Minibinder replacements against a Bacillaceae DUF2777 protein

The target is a DUF2777 domain-containing protein from Bacillaceae, possibly just one domain of it. All structures and binding outcomes here are computed, and none is measured in an assay.

Target sequence: MSNIFRSNILKSQKRSYSEGTALFEEDTWFFFEIDAEEESELEFYLNHELKVYRDGEWMTGVLLEDGILVTPYERIRIENGDRIQIKKNILYSLENLLEEISDDAFHQFTTALNNLGYSIYDSIFCHNHLVFLGHQKIKEGVNFITFDNGVEVCAVQHHFTYYKKKRDRFEFTLSTGRRIVIESFNM

Starting binder, 66 residues: LKEELAEIEAIENPEYRRLKRNVLEVTLERFPGMSEGEQIAIMARFQDLLVDVAERDREEARARRQ

The predicted pose of the binder on its target:
């Protein structure tokens, strides 16, 4: 969030946007995502980064009420039928987990994840055991994170031992049986 | 947490939504009385089930396009 190092890494993640069409019906803006069976109200994405396709280019801004997009230079009114891309949310549990690990663990985890063809935005499940340990002086356990990149599913076990120093071990298991292990001892 | 519940209820796949809801319930209600080893074993099983659901969902989507 406030860490520019992590923000730059998050900006480089693939598949961080949902693409679809903005439609205005019955005084309500809707987002009809490609391949989704149901539309959603655009209001759910207030204050999200949003891109609108105009004149051969994607224009990026922040979504405000009434279909207004604020870019660094101007206010743009979204029009019925516009192609848009909306920034995805990271799973709440995963976001909190990432805030607890060191910058080195974060960097090594995301690098390994990306090398396997997955993005942080591909997460479909996160069990953050660390949050249930509260403010204990010694924290040890396993977190479980699952990613789906549209081609293959990756199961991650995050073994943590926060005793005198932070120790993190990430075990990646692909549905093909391929397994990768990454460790971080940085505090 | 209310945010975690909202996130779960937004899931389109009903089997996946049910699975995640069960995980939250077990975590909040059952884990205080379990050993760490039992907790890990249960979570590993939930993760395996999730992988199976995700793979089945992908195979079904692929079949529809063919």
């Amino acid at each position: 969030m406030s860490n520019i190092f992590r923000s730059n890494i998050l900006k480089s993640q693939k598949r961080s946007y949902s693409e679809g069409t903005a439609l205005f019906e019955e005084d309500t803006w809707f987002f009809f995502e490609i391949d989704a069976e149901e539309e959603s109200e655009l209001e759910f994405y207030l204050n999200h980064e949003l891109k609108v396709y105009r004149d051969g280019e994607w224009m990026t801004g922040v979504l405000l009420e009434d279909g207004i997009l604020v870019t660094p230079y101007e206010r743009i009114r979204i029009e019925n039928g516009d192609r848009i891309q909306i920034k995805k949310n990271i799973l709440y549990s995963l976001e909190n987990l990432l805030e607890e690990i060191s910058d080195d663990a974060f960097h090594q985890f995301t690098t390994a994840l990306n090398n396997l063809g997955y993005s942080i935005y591909d997460s479909i499940f996160c069990h953050n055991h660390l949050v249930f340990l509260g403010h204990q002086k010694i924290k040890e356990g396993v977190n479980f994170i699952t990613f789906d990149n549209g081609v293959e599913v990756c199961a991650v076990q995050h073994h943590f031992t926060y005793y005198k120093k932070k120790r993190d071990r990430f075990e990646f298991t692909l549905s093909t049986g391929r397994r990768i292990v990454i460790e971080s001892f940085n505090m | 947490l209310k945010e975690e519940l909202a996130e779960i209820e937004a899931i389109e796949n009903p089997e996946y939504r049910r699975l995640k809801r069960n995980v939250l319930e077990v975590t909040l209600e059952r884990f205080p009385g379990m050993s760490e080893g039992e907790q890990i074993a249960i979570m590993a099983r939930f993760q395996d089930l999730l992988v199976d659901v995700a793979e089945r969902d992908r195979e079904e989507a692929r079949a529809r396009r063919q």

The target's site spans strands bearing Ile124, Phe125, His127, Phe144 and Val153, with Tyr92 and Phe132 on helices. The starting binder, our first lead, covers it with an N-terminal loop and two helices.

Round 1. Predicted affinity after glutamate 3 to aspartate, glutamate 4 to tyrosine and glutamate 36 to glycine stands far below the current lead's. Both loop glutamates rest on target Tyr92, and glycine may weaken the second helix. The variant has no reliable pose to separate these effects.

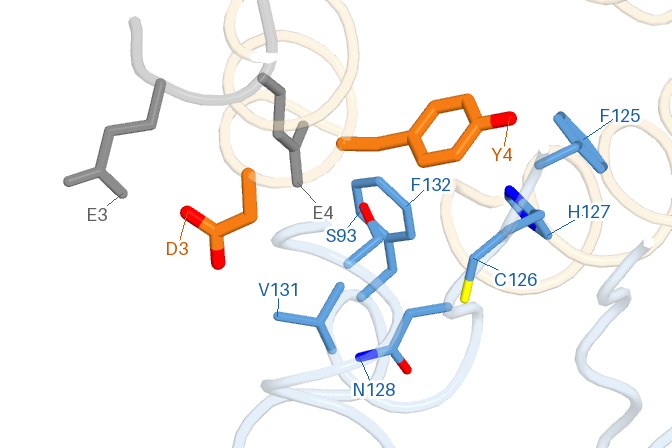
Binder Asp3 and Tyr4 overlaid on the earlier pose near target Ser93, His127 and Phe132, with old side chains gray, new ones orange and target residues blue. Throughout, dashed lines are the polar contacts of just the one model drawn; the text goes by what most predictions agree on, which may be fewer bonds.

Round 2. We try leucine 1 to valine, glutamate 7 to aspartate and arginine 58 to phenylalanine; modelled binding drops sharply. Glu7 hydrogen-bonds to the backbone of target Tyr92, and Arg58 pairs with target Asp148. Aspartate may fall short, and phenylalanine cannot form a salt bridge. Placement becomes uncertain.

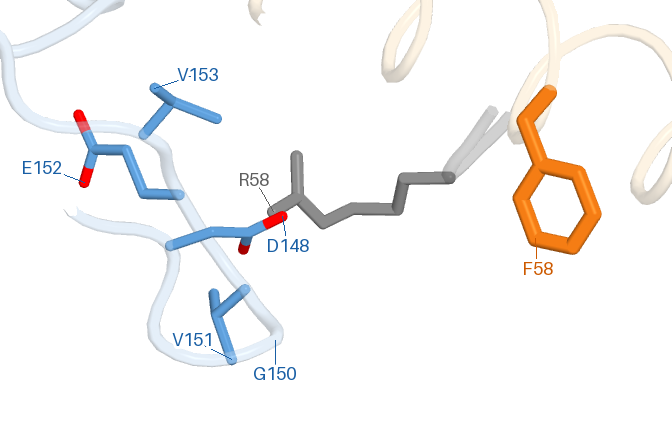
Arginine 58 to phenylalanine, overlaid on the earlier pose, near target Asp148 and Glu152.

Round 3. Honestly, glutamate 4 to asparagine with leucine 50 to alanine looks like a step backward in predicted binding. Leu50 sits against target Ile124, Phe125 and Thr146, where alanine probably leaves a gap. Glu4's contact with target Tyr92 is also at stake, and no dependable pose emerges.

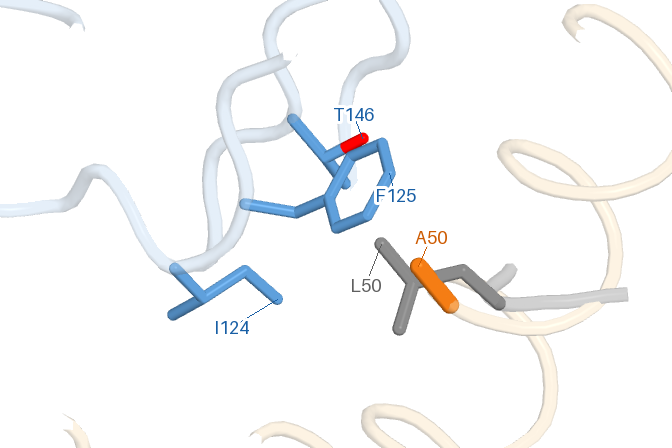
Leucine 50 to alanine beside target Ile124, Phe125 and Thr146.

Round 4. If the binder takes on tyrosine 16 to phenylalanine, threonine 27 to tyrosine and glutamine 47 to tryptophan, its engagement is expected to be impaired. Tyr16 meets target Ile124, while Thr27 meets target His127 and Phe132. Gln47 hydrogen-bonds to target Thr146 and the backbones of Ile145 and Val156, a network tryptophan is unlikely to reproduce. The pose is unresolved.

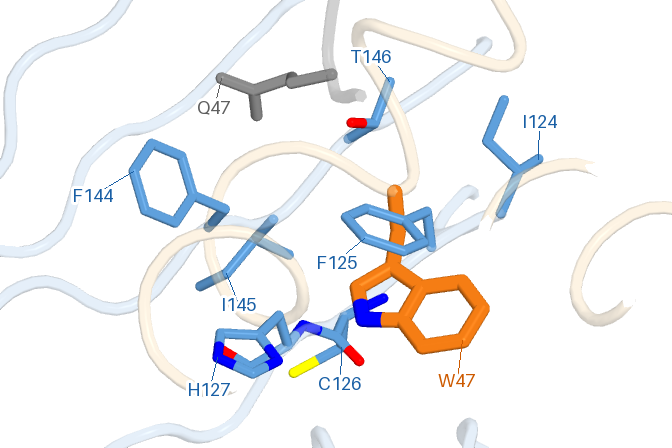
Glutamine 47 to tryptophan, overlaid on the earlier pose, near target Phe144, Ile145 and Thr146.

Round 5. Computed affinity after methionine 43 to phenylalanine and glutamine 47 to phenylalanine stands below the current lead's. Flexible Met43 fits against target Phe125, His127 and Phe144. A rigid ring may fit less well, and Phe47 has no amide for hydrogen bonding. No clear pose results.

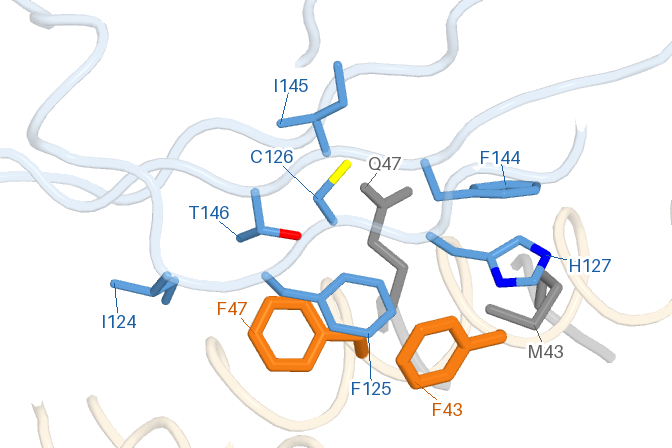
Phenylalanine replacements at 43 and 47, overlaid on the earlier pose, near target Phe125, His127 and Phe144.

Round 6. We try lysine 2 to leucine and lysine 20 to methionine; modelled binding rises. Position 2 stays off the target. Met20, in the first helix, keeps lysine's contact with target Phe125, and an uncharged chain may suit that ring better. Binder Met43 loses target Phe125 and Leu50 loses target Ile124, yet the pair becomes the current lead.

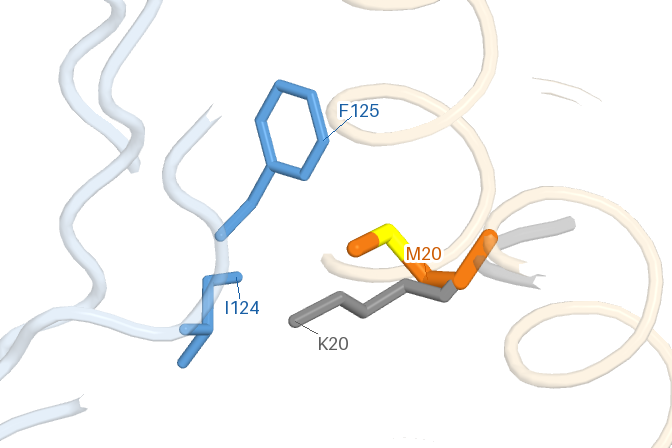
Lysine 20 to methionine near target Ile124 and Phe125.

Round 7. Methionine 20 to valine with phenylalanine 31 to glutamine looks like a setback for predicted affinity. Short, branched valine may miss target Phe125, which both lysine and methionine reach. Phe31's packing on target His129 is also affected, and without a trustworthy pose the cause stays open.

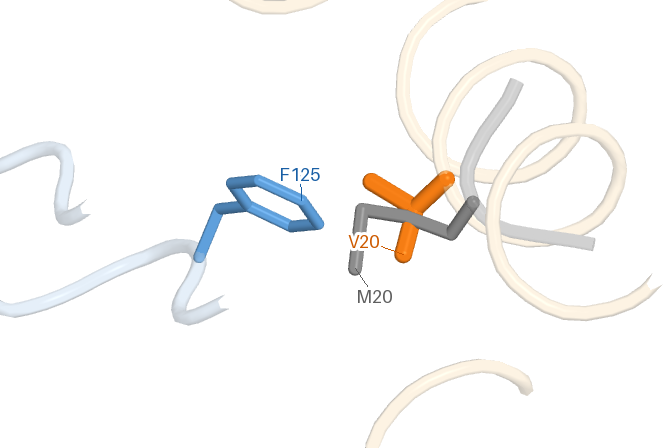
Methionine 20 to valine near target Phe125.

Round 8. With alanine 10 to isoleucine, phenylalanine 31 to methionine and glycine 33 to serine, engagement is predicted to be greatly enhanced. Ile10 newly grazes target Ile124, Met31 gives up target His129, and Ser33 stays clear. The pose shifts: binder Phe46 gains target Phe125, while Glu3 and Tyr16 lose contacts. These changes hardly explain so large a gain. All three replacements enter the current lead.

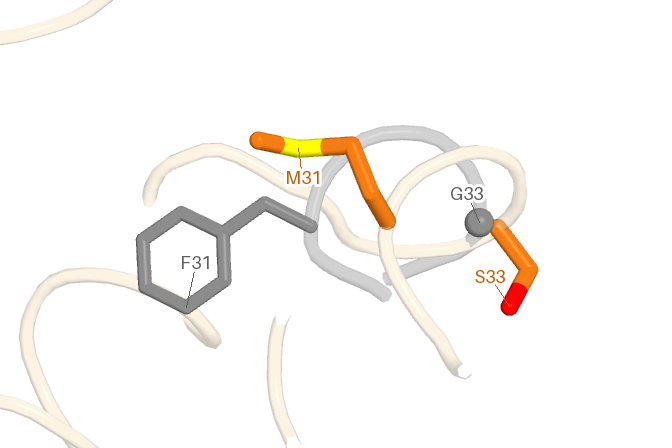
Phenylalanine 31 to methionine and glycine 33 to serine, with the old binder overlaid on the new pose and no target residue close enough to draw.

Round 9. Predicted affinity after leucine 5 to methionine, methionine 43 to phenylalanine and leucine 50 to arginine stands far below the current lead's. Leu5 only brushes target Phe132, but Met43 and Leu50 both press on target Phe125. Arginine would put charge into this hydrophobic patch, a plausible reason no stable pose appears.

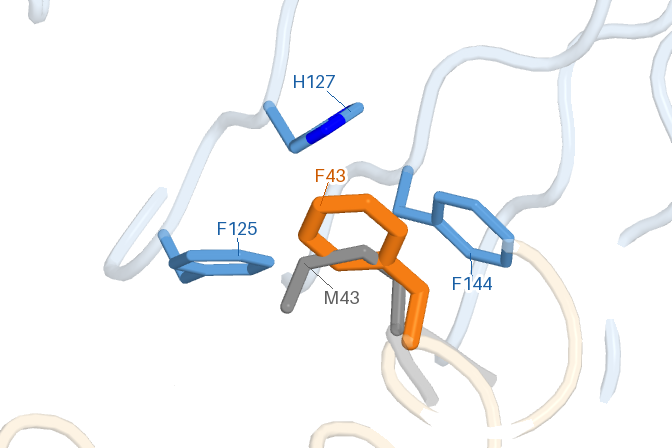
Methionine 43 to phenylalanine, overlaid on the earlier pose, near target Phe125, His127 and Phe144.

Round 10. We try alanine 44 to valine and glutamine 47 to phenylalanine; computed binding falls steeply. Ala44 lies against target Phe144, where valine may crowd, and Gln47's hydrogen bonds are again forfeited. As with the earlier aromatics at 47, the binder cannot be placed reliably.

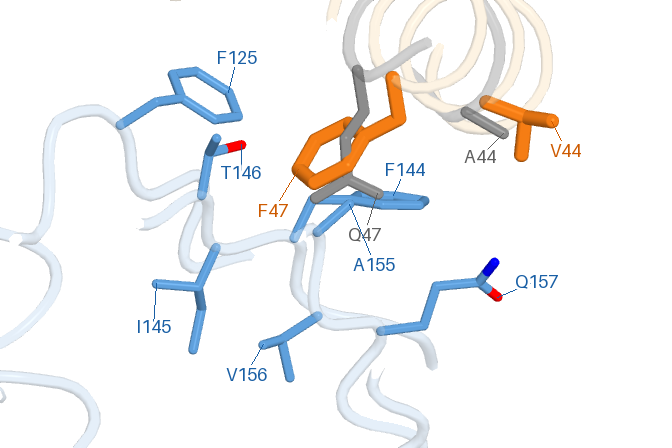
Alanine 44 to valine and glutamine 47 to phenylalanine near target Phe144, Thr146 and Val156.

Round 11. Honestly, glutamate 7 to asparagine with glutamate 9 to arginine looks like a long step backward in modelled binding. Glu7 leans on target Tyr92 and Ser93, while Glu9 skims target Leu91, Ile124 and Phe125. Asparagine, like aspartate, may be too short at 7, though the uncertain pose leaves Arg9 suspect too.

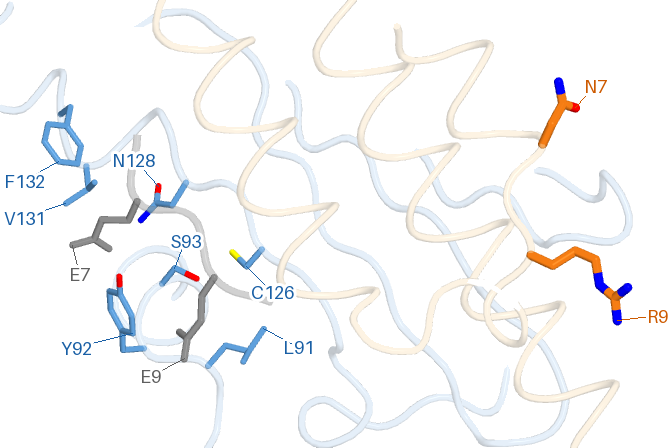
Binder Asn7 and Arg9 overlaid on the earlier pose near target Leu91, Tyr92 and Ser93.

Round 12. If the binder takes on glutamate 9 to proline and alanine 61 to arginine, its engagement is expected to improve. Pro9 settles onto target Phe125, while position 61 remains out of contact. Binder Ile10 gains a backbone-to-backbone hydrogen bond with target Ile124, and Arg65 a salt bridge with target Asp35. Proline may stiffen the loop in a useful shape. Both replacements join the current lead.

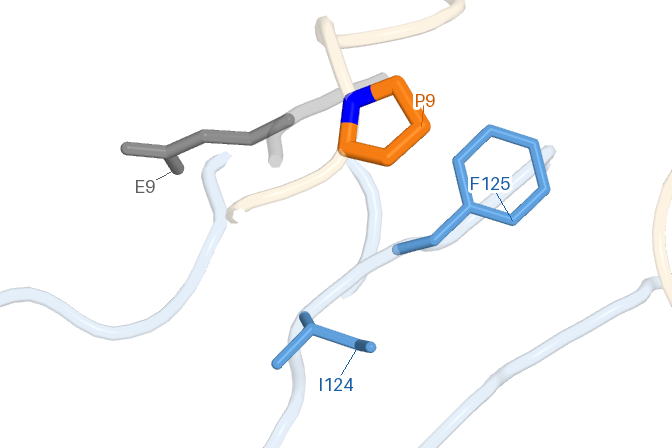
Glutamate 9 to proline near target Ile124 and Phe125, with the old binder overlaid on the new pose.

Round 13. Computed affinity after isoleucine 10 to leucine and glutamate 12 to tyrosine stands far below the current lead's. Position 10 loses target Leu91 and Ile124, backbone bond included, and position 12 loses its light touch on target Asp35 and Glu37. Binder Met31 gains target His127, but Pro9, Leu50 and Arg58 shed contacts. Isoleucine's branching may help hold the loop extended.

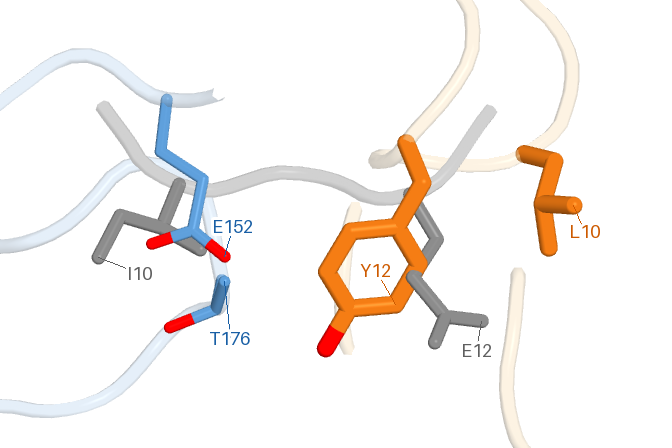
Binder Leu10 and Tyr12 near target Glu152 and Thr176, with the old binder overlaid on the new pose.

Round 14. We try glutamate 55 to serine and arginine 62 to phenylalanine; modelled binding holds steady. Glu55 hydrogen-bonds to target Ser175 and the Val153 backbone, whereas serine merely grazes Val153. Position 62 makes no lasting contact either way. Those bonds appear dispensable, and the current lead stays.

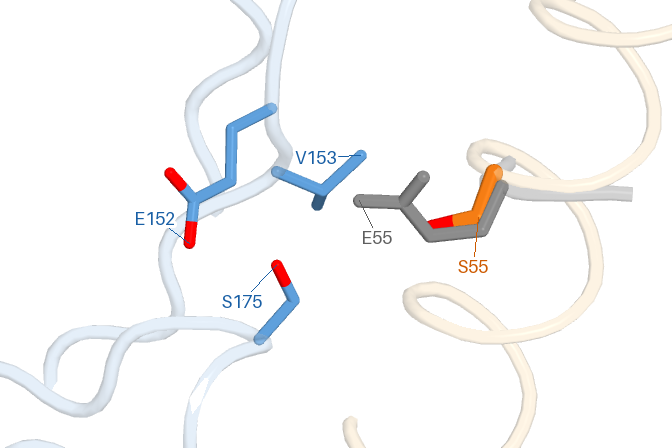
Glutamate 55 to serine near target Glu152, Val153 and Ser175.

Round 15. Glutamate 12 to aspartate with arginine 65 to glutamate looks like a major setback in predicted binding. Both positions leave the target and the pose shifts. The charge reversal removes the salt bridge with target Asp35 and may repel it, although Asp12 could also disturb the loop.

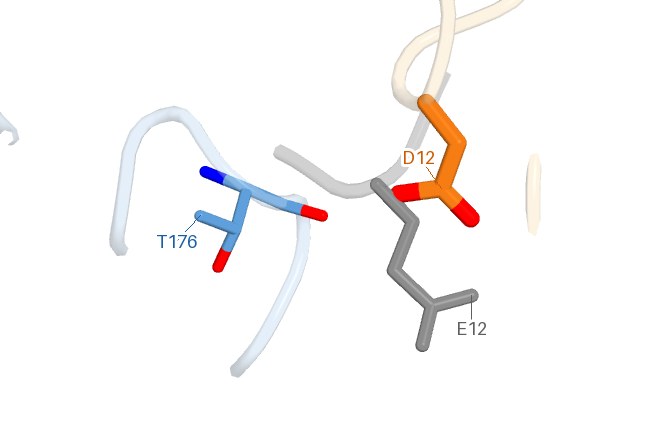
Glutamate 12 to aspartate near target Thr176, with the old binder overlaid on the new pose.

Round 16. With leucine 24 to glutamine and glutamine 39 to glutamate, engagement is predicted to be severely impaired. Glu39 turns a faint contact into hydrogen bonds with target His127 and His129, and binder Tyr16 bonds to target Ile124. However, binder positions 9, 24 and 46 all leave target Phe125, and Ile10 loses its backbone bond. The new polar contacts apparently cannot repay those losses.

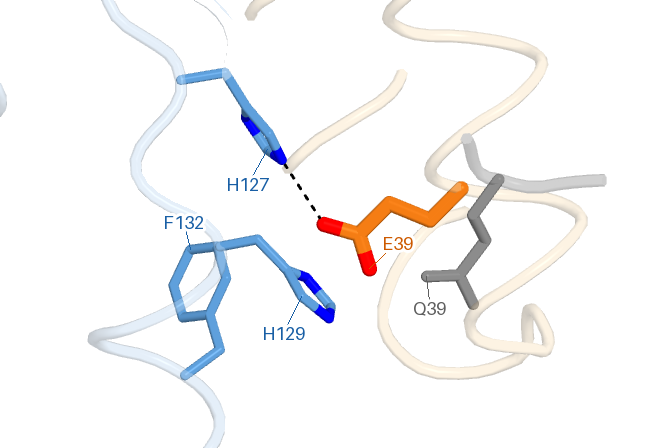
Glutamine 39 to glutamate near target His127, His129 and Phe132.

The best design comes from round 12, carrying Leu2, Pro9, Ile10, Met20, Met31, Ser33 and Arg61. Its modelled interface is confident, and its predicted binding far exceeds the starting binder's.

Final binder: LLEELAEIPIIENPEYRRLMRNVLEVTLERMPSMSEGEQIAIMARFQDLLVDVAERDREERRARRQ

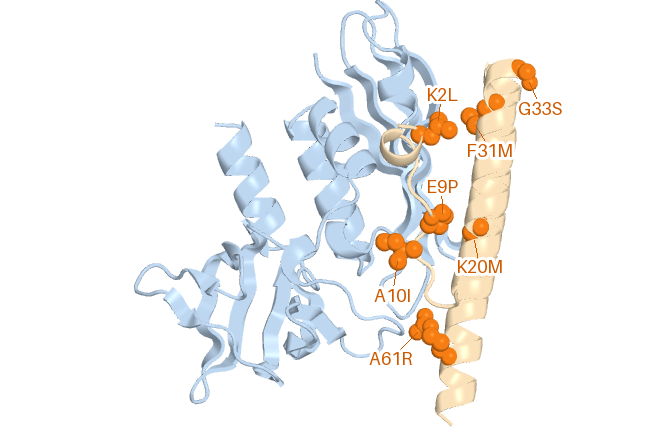
The final complex, with the target pale blue, the binder pale orange and side chains that differ from the start as orange spheres.

The predictions favor hydrophobic cover of target Phe125 by binder Pro9, Leu24, Met43, Phe46 and Leu50, with Ile10 paired against target Ile124. They favor small Ala44 beside target Phe144 and Gln47's amide against the strand backbones. At the edges, they favor Glu7 at target Tyr92, Arg58 at target Asp148 and Arg65 at target Asp35, while Glu55 appears replaceable.

They disfavor aromatics at binder positions 43 and 47, shorter chains at 7, polar or charged groups at 24 and 50, and loss of either salt-bridging arginine. Every replacement was tried alongside others, so each preference remains an inference.